The surface covered by the binder lay along a beta strand of the target, where backbone groups were available for hydrogen bonding, and extended onto the neighboring helices. The target was the addiction module toxin RelE from the Parcubacteria group, or possibly one domain of it, and the binder was a nanobody of 125 residues. All structures and outcomes described here were computed, and none came from an assay.

Target sequence: MSIKNFEIRFFDEALDFIYQLSEADKAKILAHIKTMETDFDTVYTKLLKSPIRELVVKKYRLLFFIKKNTIYFVRGFIKKSQKTPIQEIHKAEDIYKMMQ

Starting nanobody: QVQLVESGGGLVQAGGSLRLACIASGRTFSIRDMAWFRQAPGKEREFVAAIQFLLDSTYYGESVKGRFTISRDNAKNTVYLQMNRLKPEDTAVYFCAASRSYSAPVRDPDSYGFWGQGTQVTVSS

Folding the sequences together gives this model.
């Protein structure tokens, strides 16, 4: 496997989003995230705008970025259109910049 | 407030095993990560292992990977460190630590706001 093991971290807003979902949807999202630790390439993610990436699970979207082998989940929302809301991308970028 | 109490330290011959326990009490519902650090005389604290409570993901320092296993018992608010194939270099005071954050770096001692008093592990040759 060319992808190394990742550590997973969560900001509060991403956690708050996950915790308000049904137990079944929450479990599915967490299982995908757990798989990203060792088998990142097998999980459906998209690069939105470097360095911001998006995990795709059903209608749910979780924005994350990677720093020093750590995946940071920073935002979560329900996809209502084909385009990821620019406001969500900007919020994730702000968090990324604060971590410099 | 969270209080952490370590147990299970002692003297063991090289090649032996020990199991440390860390029992958390107080406002334990707020704990997000628990970790073990160790400190030998004259050295900086060294990251040993951590467990993240949301995913039950485990992380290890390079010097212990493959020999040590961190685990937890949710019902008892207890985290364990199984230490196998112990070496004299593992001699140190082992500290349990806890964090209420899922966003702080797992390996950085500054990420942890709660600490136990430590338990001595001595590995003789």
């Amino acid at each position: 496997m060319s992808i190394k093991n990742f550590e997973i971290r969560f900001f509060d807003e991403a956690l708050d989003f996950i915790y308000q979902l049904s137990e079944a949807d929450k479990a599915k999202i967490l299982a995908h995230i757990k798989t990203m630790e060792t088998d990142f390439d097998t999980v459906y993610t998209k690069l939105l705008k470097s360095p911001i990436r998006e995990l795709v699970v059903k209608k749910y979207r979780l924005l994350f970025f990677i720093k020093k082998n750590t995946i940071y989940f920073v935002r979560g929302f329900i996809k209502k259109s084909q385009k990821t809301p620019i406001q969500e991308i900007h919020k994730a970028e702000d968090i990324y910049k604060m971590m410099q | 407030q969270v209080q952490l109490v370590e147990s299970g330290g002692g003297l063991v011959q090289a090649g032996g095993s020990l199991r440390l326990a860390c029992i958390a009490s107080g406002r334990t519902f707020s704990i997000r990560d628990m970790a073990w650090f160790r400190q030998a005389p004259g050295k900086e604290r060294e990251f040993v292992a951590a467990i993240q409570f949301l995913l039950d993901s485990t992380y290890y320092g390079e010097s212990v990977k493959g020999r040590f296993t961190i685990s937890r018992d949710n019902a008892k608010n207890t985290v364990y460190l199984q230490m196998n194939r112990l070496k004299p270099e593992d001699t140190a005071v082992y500290f349990c630590a806890a964090s209420r954050s899922y966003s702080a770096p797992v390996r950085d001692p500054d990420s942890y706001g709660f600490w136990g008093q430590g338990t001595q592990v001595t590995v003789s040759s």

Residues are numbered sequentially along each chain, without an antibody numbering scheme. The target's strand ran from Phe6 to Phe10, followed by Phe11 in a loop, while the helices supplied Leu15, Tyr19, Leu30, Ile33, Lys34 and Glu37. The nanobody approached with its three binding loops, CDR1 to CDR3. Each trial made one or more replacements in the working design, the best nanobody up to that point, and was compared with it.

## Trial 1: L54F

Predicted binding strength for the L54F variant seemed level with the working design. The binder's Leu54, in CDR2, had rested against the target's Phe10, Tyr19 and Leu30. Phenylalanine kept these partners and also reached Leu15 and Ile18, but the neighboring binder residue, Leu55, lost its backbone hydrogen bond to the target's Lys34. The hydrophobic patch apparently had room for a ring, although the extra packing brought no net gain. Leucine was retained.

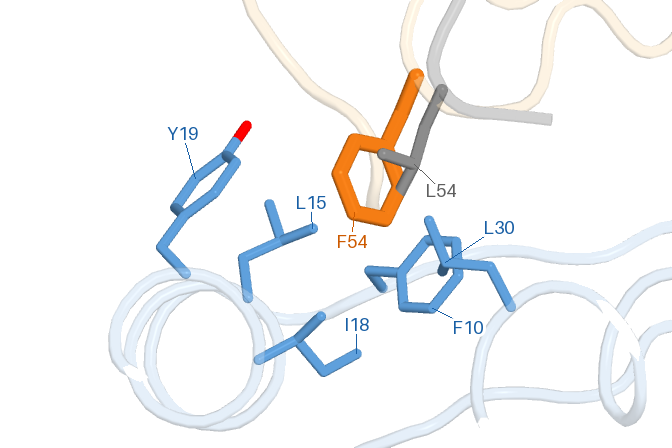
L54F beside the target's Phe10, Leu15, Ile18, Tyr19 and Leu30, with the old side chain in gray, the new one in orange and target residues in blue. The close-ups each come from a single predicted structure, whose polar contacts are dashed; only those that persist from model to model count as bonds in the text.

## Trial 2: V106R

After V106R, modelled binding to the target was reduced. Val106, in the binder's CDR3, had leaned on the target's Arg9. The new arginine formed a salt bridge with Glu7 and a hydrogen bond to the Ile8 backbone, but it also brought a positive charge close to Arg9.

Elsewhere in the binder, Asp33 lost its salt bridge with Arg9, and Tyr59 and Ser101 lost hydrogen bonds to Ile8 and Arg9, respectively. The new charge pair probably cost more in disruption than it supplied, and valine stayed.

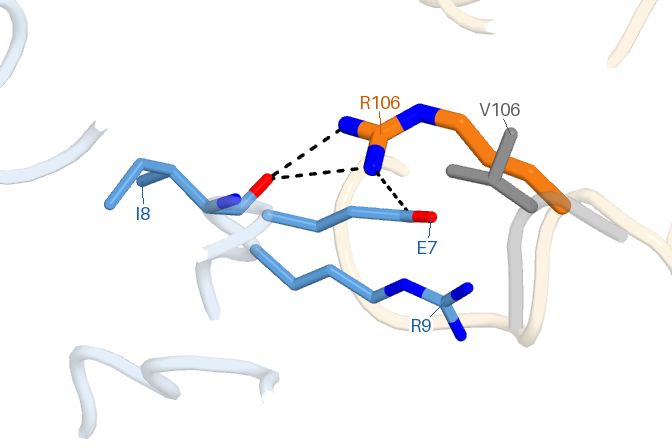
V106R with the target's Glu7, Ile8 and Arg9.

## Trial 3: S103P

S103P was predicted to disfavor complex formation. Ser103, in CDR3, had made a backbone-to-backbone hydrogen bond with the target's Phe10 and touched Phe11. Proline gave up these contacts for a backbone hydrogen bond to Arg9. The binder's Arg32 gained contact with the target's Leu15, but Tyr59, Ser101 and Tyr102 lost hydrogen bonds to the target strand.

Proline lacks an amide hydrogen and restricts backbone geometry, so it may have unsettled the loop's fit along the strand. It was not adopted.

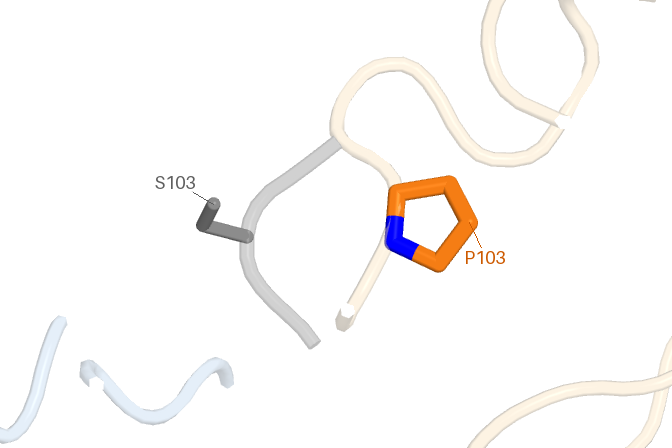
S103P, with the old binder laid onto the new pose and no target residue close enough to be drawn.

## Trial 4: L54M, Y59F and Y102W

Predicted affinity after L54M, Y59F and Y102W together was greatly reduced. Before the change, the binder's Leu54 had occupied the hydrophobic patch, Tyr59 had hydrogen-bonded to the target's Ile8 and Glu37, and Tyr102 had lain against Phe10 and Leu15. The variant could not be placed reliably on the target, so its contacts were unknown and no single replacement could be blamed. None was kept.

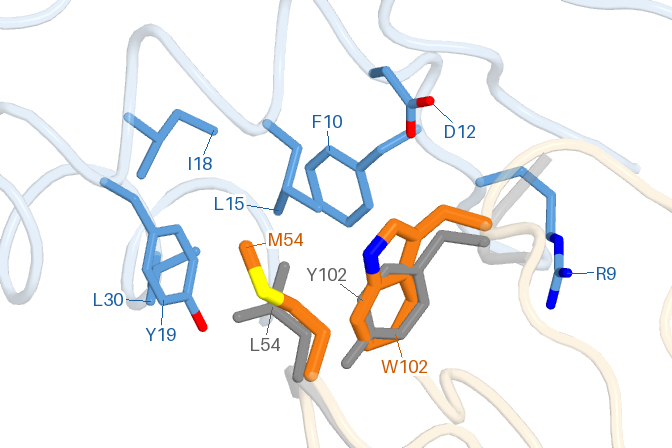
Y102W and L54M near the target's Arg9, Phe10, Leu15, Tyr19 and Leu30.

## Trial 5: Y102W

With Y102W alone, computed binding strength seemed lower than for the working design. Like tyrosine, tryptophan at this CDR3 position made backbone hydrogen bonds to the target's Arg9 and Phe10 and packed against Phe10 and Leu15. The contacts therefore did not explain the decline. The larger ring may have fitted less comfortably, and tyrosine remained.

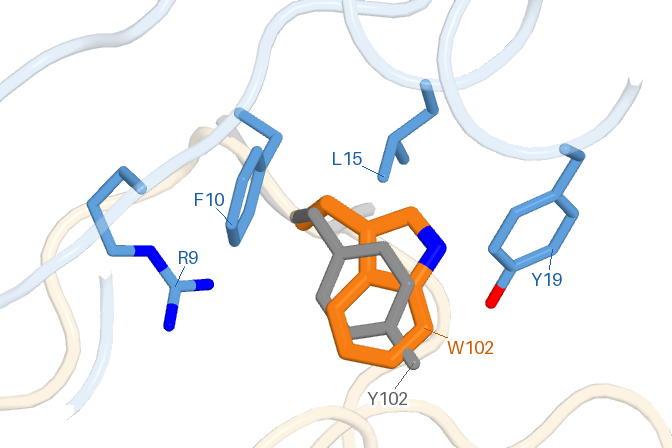
Y102W with the target's Arg9, Phe10, Leu15 and Tyr19.

## Trial 6: Q52L, S103L and V106K

Binding to the target after Q52L, S103L and V106K was predicted to fall sharply. The original binder residues had all met the strand: Gln52 at the Ile8 backbone, Ser103 at Phe10 and Val106 at Arg9. No trustworthy arrangement emerged for the variant. Lysine could have been repelled by Arg9, as arginine may have been in trial 2, but its effect was not isolated. The whole set was dropped.

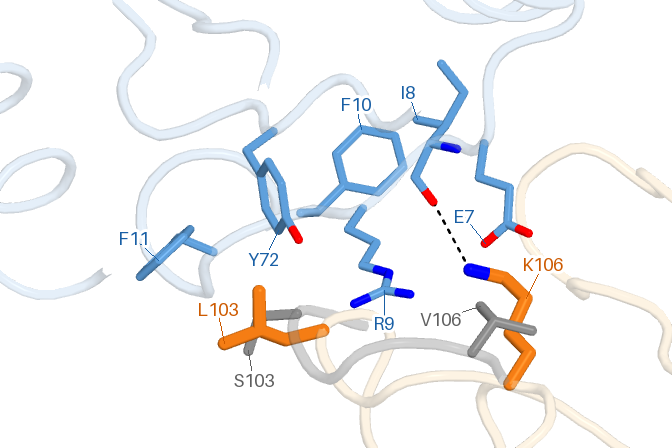
S103L and V106K near the target's Glu7, Arg9, Phe10, Phe11 and Tyr72.

## Trial 7: Y59N

In the model, Y59N made complex formation less favorable. Tyr59, in the binder's CDR2, had packed against the target's Glu7 while hydrogen-bonding to the Ile8 backbone and to Glu37. Asparagine still touched Glu7, but its hydrogen bond went to Lys4, which the backbone of the binder's Thr58 now engaged too. These new polar contacts apparently did not make up for tyrosine's reach and broad ring, and tyrosine was kept.

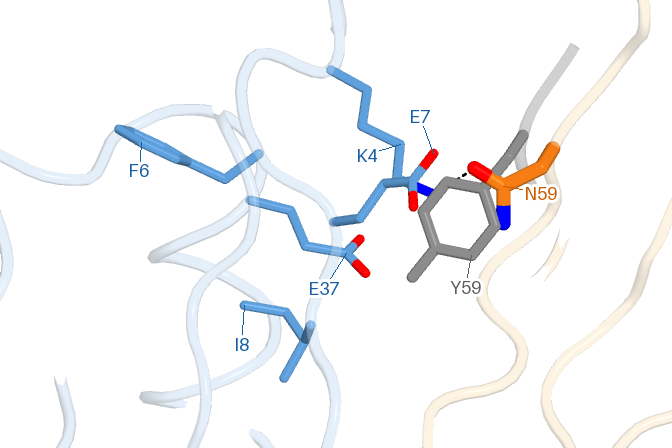
Y59N with the target's Lys4, Glu7, Ile8 and Glu37.

## Trial 8: Y59L

Expected affinity for the target after Y59L was reduced. Leucine preserved the contact with the target's Glu7, but its side chain could form no hydrogen bonds to Ile8 or Glu37. Since a smaller polar residue and a smaller nonpolar one had both fallen short, the position seemed to suit tyrosine's combination of length, ring and hydroxyl. The working design was unchanged.

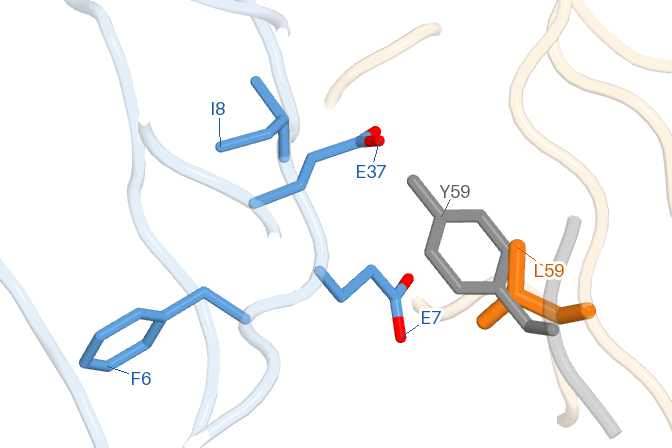
Y59L with the target's Phe6, Glu7, Ile8 and Glu37.

## Trial 9: Q52D

Predicted binding strength for the Q52D variant seemed higher than for the working design. Gln52, in CDR2, had hydrogen-bonded to the backbone of the target's Ile8, whereas aspartate made no lasting contact. The binder's Tyr59 also lost its hydrogen bonds to Ile8 and Glu37.

The contacts did not account for this gain. It did suggest that glutamine was dispensable, and that tyrosine's advantage at position 59 might not rest on hydrogen bonds alone. Q52D entered the working design.

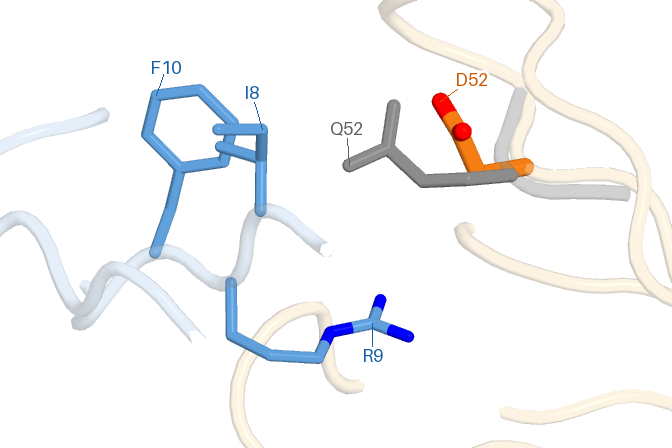
Q52D with the target's Ile8, Arg9 and Phe10.

## Trial 10: R32Y, L54F and S103D

After R32Y, L54F and S103D, modelled binding was much weaker. The binder's Arg32, in CDR1, had held no stable target contact in the working design, while Leu54 and Ser103 had both met the target's Phe10. The variant's position on the target was uncertain. L54F had been neutral in the starting nanobody, which cast suspicion on the other replacements or on the combination, without settling the matter. All were discarded.

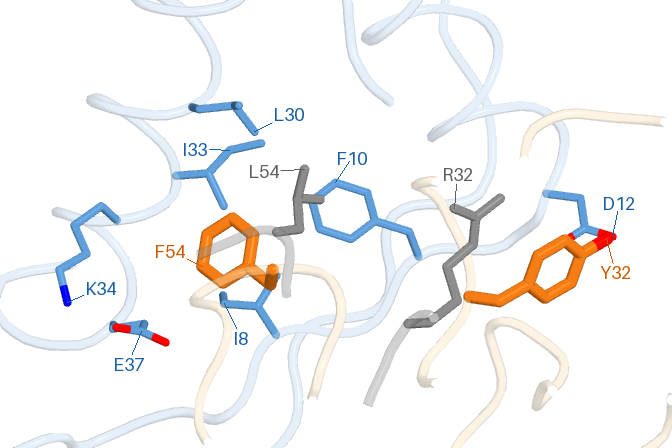
L54F and R32Y, shown with target residues including Phe10, Asp12, Leu30 and Ile33.

## Trial 11: L55V, Y59L and Y102L

Together, L55V, Y59L and Y102L were predicted to disfavor complex formation strongly. The binder's Leu55 had nestled among the target's Ile8, Phe10, Leu30 and Ile33, with Tyr59 against Glu7 and Tyr102 against Phe10 and Leu15. No dependable model of the new complex was obtained. Every replacement made a side chain smaller, so a collective loss of packing was plausible. None was carried forward.

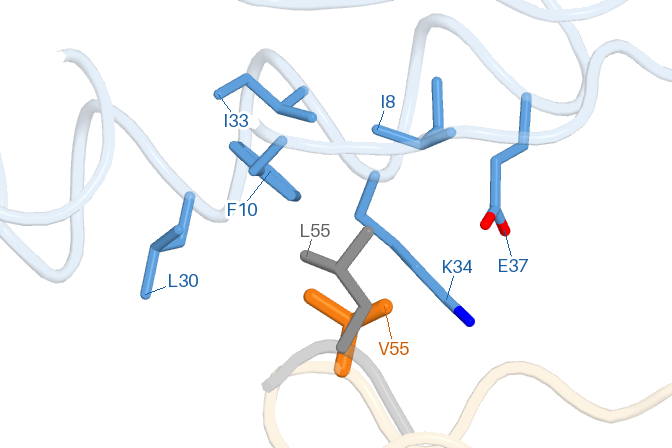
L55V, with the variant laid onto the earlier design's pose, near the target's Ile8, Phe10, Leu30 and Ile33.

## Trial 12: V106D

Computed affinity after V106D dropped steeply. In the working design, the binder's Val106 had only grazed the target's Arg9. Aspartate might have seemed a natural partner for that arginine, yet the variant had no reliable placement. The target's acidic Glu7 was also nearby, and desolvating a charge is costly. With arginine also unfavorable here, the position appeared to prefer an uncharged side chain, and valine stayed.

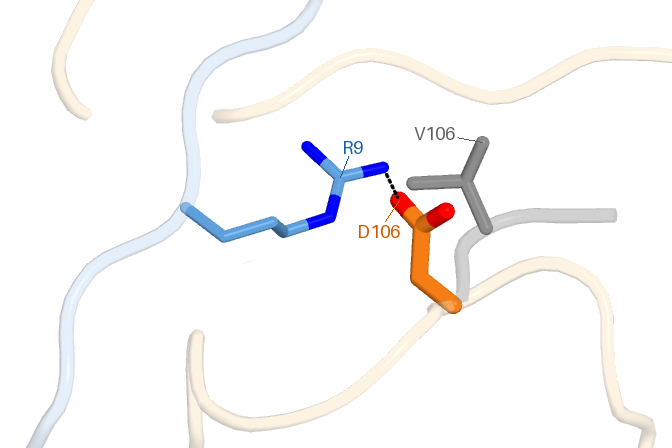
V106D beside the target's Arg9.

## Trial 13: S103L

With S103L alone, predicted binding strength rose above that of the working design. Serine's backbone hydrogen bond with the target's Phe10 disappeared, but leucine packed against Phe10, Phe11 and Tyr72. Covering this aromatic cluster probably outweighed the lost bond.

Proline had lost the same bond without gaining that packing. Leucine itself had been part of the unfavorable set in trial 6, a reminder that a combination says little about each member. S103L joined Q52D in the working design.

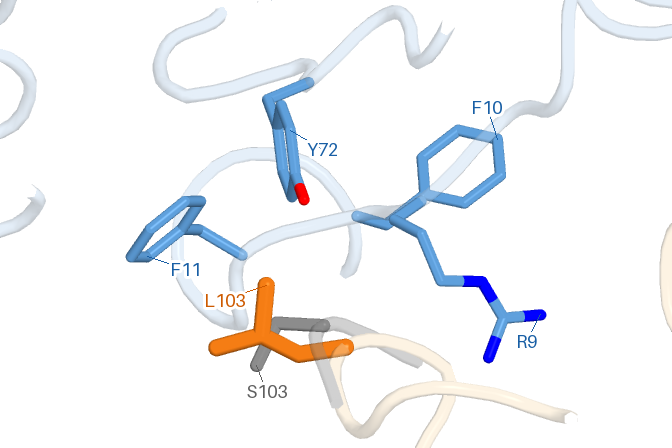
S103L with the target's Arg9, Phe10, Phe11 and Tyr72.

## Trial 14: L54I

Binding to the target after L54I was expected to weaken. Leucine had reached the target's Phe10, Tyr19 and Leu30, whereas isoleucine met only Leu15. A salt bridge that the working design now had between the binder's Arg32 and the target's Asp12 was lost as well. Isoleucine branches closer to the backbone than leucine or phenylalanine, so shape probably mattered along with hydrophobicity. Leucine was retained.

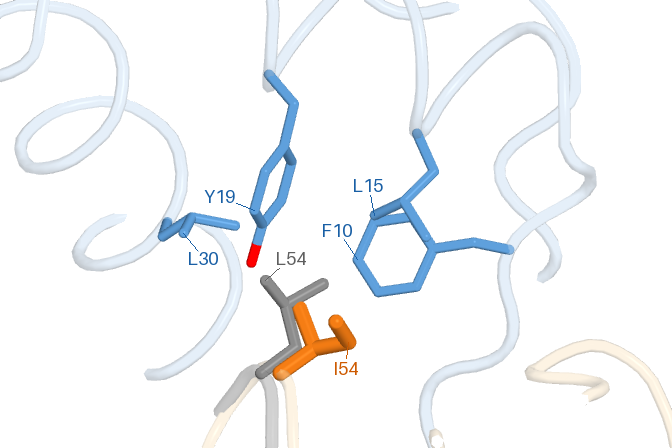
L54I with the target's Phe10, Leu15, Tyr19 and Leu30.

## Trial 15: L54R

L54R was computed to disfavor complex formation heavily. It put a positive charge where the binder's leucine had lain among the target's Phe10, Tyr19 and Leu30, and the resulting complex could not be modelled with confidence. A hydrophobic patch offers little compensation for stripping water from arginine, which likely explained the decline. The replacement was rejected.

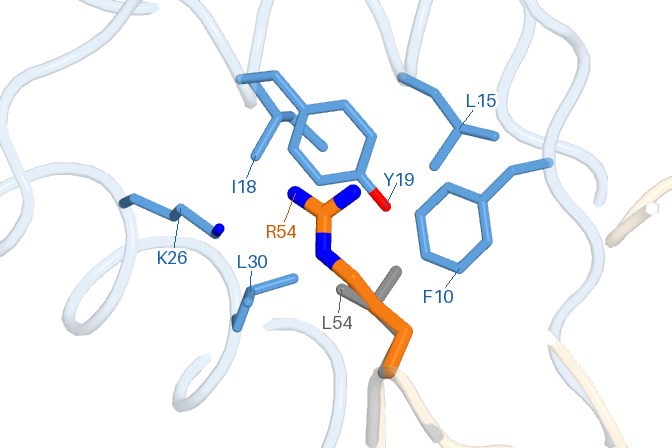
L54R, with the variant laid onto the earlier design's pose, near the target's Phe10, Tyr19, Lys26 and Leu30.

## Trial 16: R32Y

Predicted affinity after R32Y alone was far lower. Tyrosine could not reproduce the salt bridge from the binder's Arg32 to the target's Asp12, and the variant's binding arrangement was unresolved. The lost charge pair was a possible cause, though the ring may also have disturbed CDR1. R32Y could have contributed in trial 10 too, when that bridge had been absent. Arginine remained.

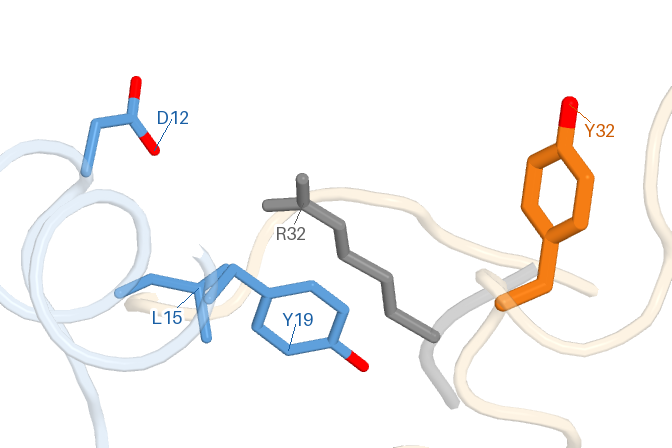
R32Y with the target's Asp12, Leu15 and Tyr19.

## Trial 17: M34V, D52M and V106I

Modelled binding strength for the variant with M34V, D52M and V106I seemed higher than for the working design. The binder's Asp52 had by now sat close to the like-charged Glu37 of the target. Methionine removed that charge and packed against Phe10. Ile106 made fuller contact with Arg9 than valine had, while position 34, in CDR1, had no persistent target contact before or after.

The binder also gained hydrogen bonds from the Asp56 backbone to Lys34 and from Tyr59 to Glu37, although Leu55 left Phe10 and Thr58 lost a backbone bond to Lys4. Reduced repulsion and added packing were plausible reasons for the gain, but no replacement could be credited individually. All three were kept.

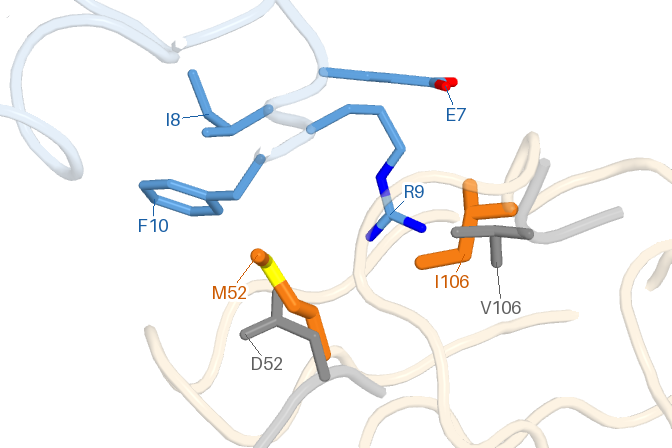
D52M and V106I with the target's Glu7, Ile8, Arg9 and Phe10.

## What the target wanted from a binder

The best design overall came from trial 17 and differed from the start by M34V, Q52M, S103L and V106I. It was predicted to bind far better than the starting nanobody, through a confidently modelled interface.

Final nanobody: QVQLVESGGGLVQAGGSLRLACIASGRTFSIRDVAWFRQAPGKEREFVAAIMFLLDSTYYGESVKGRFTISRDNAKNTVYLQMNRLKPEDTAVYFCAASRSYLAPIRDPDSYGFWGQGTQVTVSS

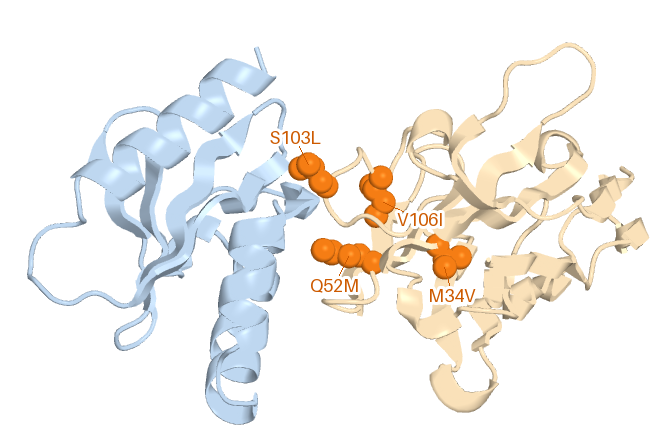
The whole final complex, with the target in pale blue, the binder in pale orange and the side chains that differ from the start as orange spheres.

The predictions favored hydrophobic packing around the target's Phe10, which the binder's Met52, Leu54, Tyr102 and Leu103 all touched. Position 54 suited leucine or phenylalanine, position 102 preferred tyrosine to tryptophan, and leucine at 103 extended the coverage to Phe11 and Tyr72. The binder's Leu55 filled the space by Ile8, Leu30 and Ile33, though it was never varied alone.

Polar contacts framed this core. The backbone of the binder's Tyr102 and Ala104 held the target strand, while Asp33 and Arg107 paired with the target's Arg9 and Glu7. The models favored keeping tyrosine at binder position 59, arginine at 32 and an uncharged, branched side chain at 106. They argued against a charge of either sign at 106, arginine or isoleucine at 54, proline at 103, tyrosine at 32, and asparagine or leucine at 59.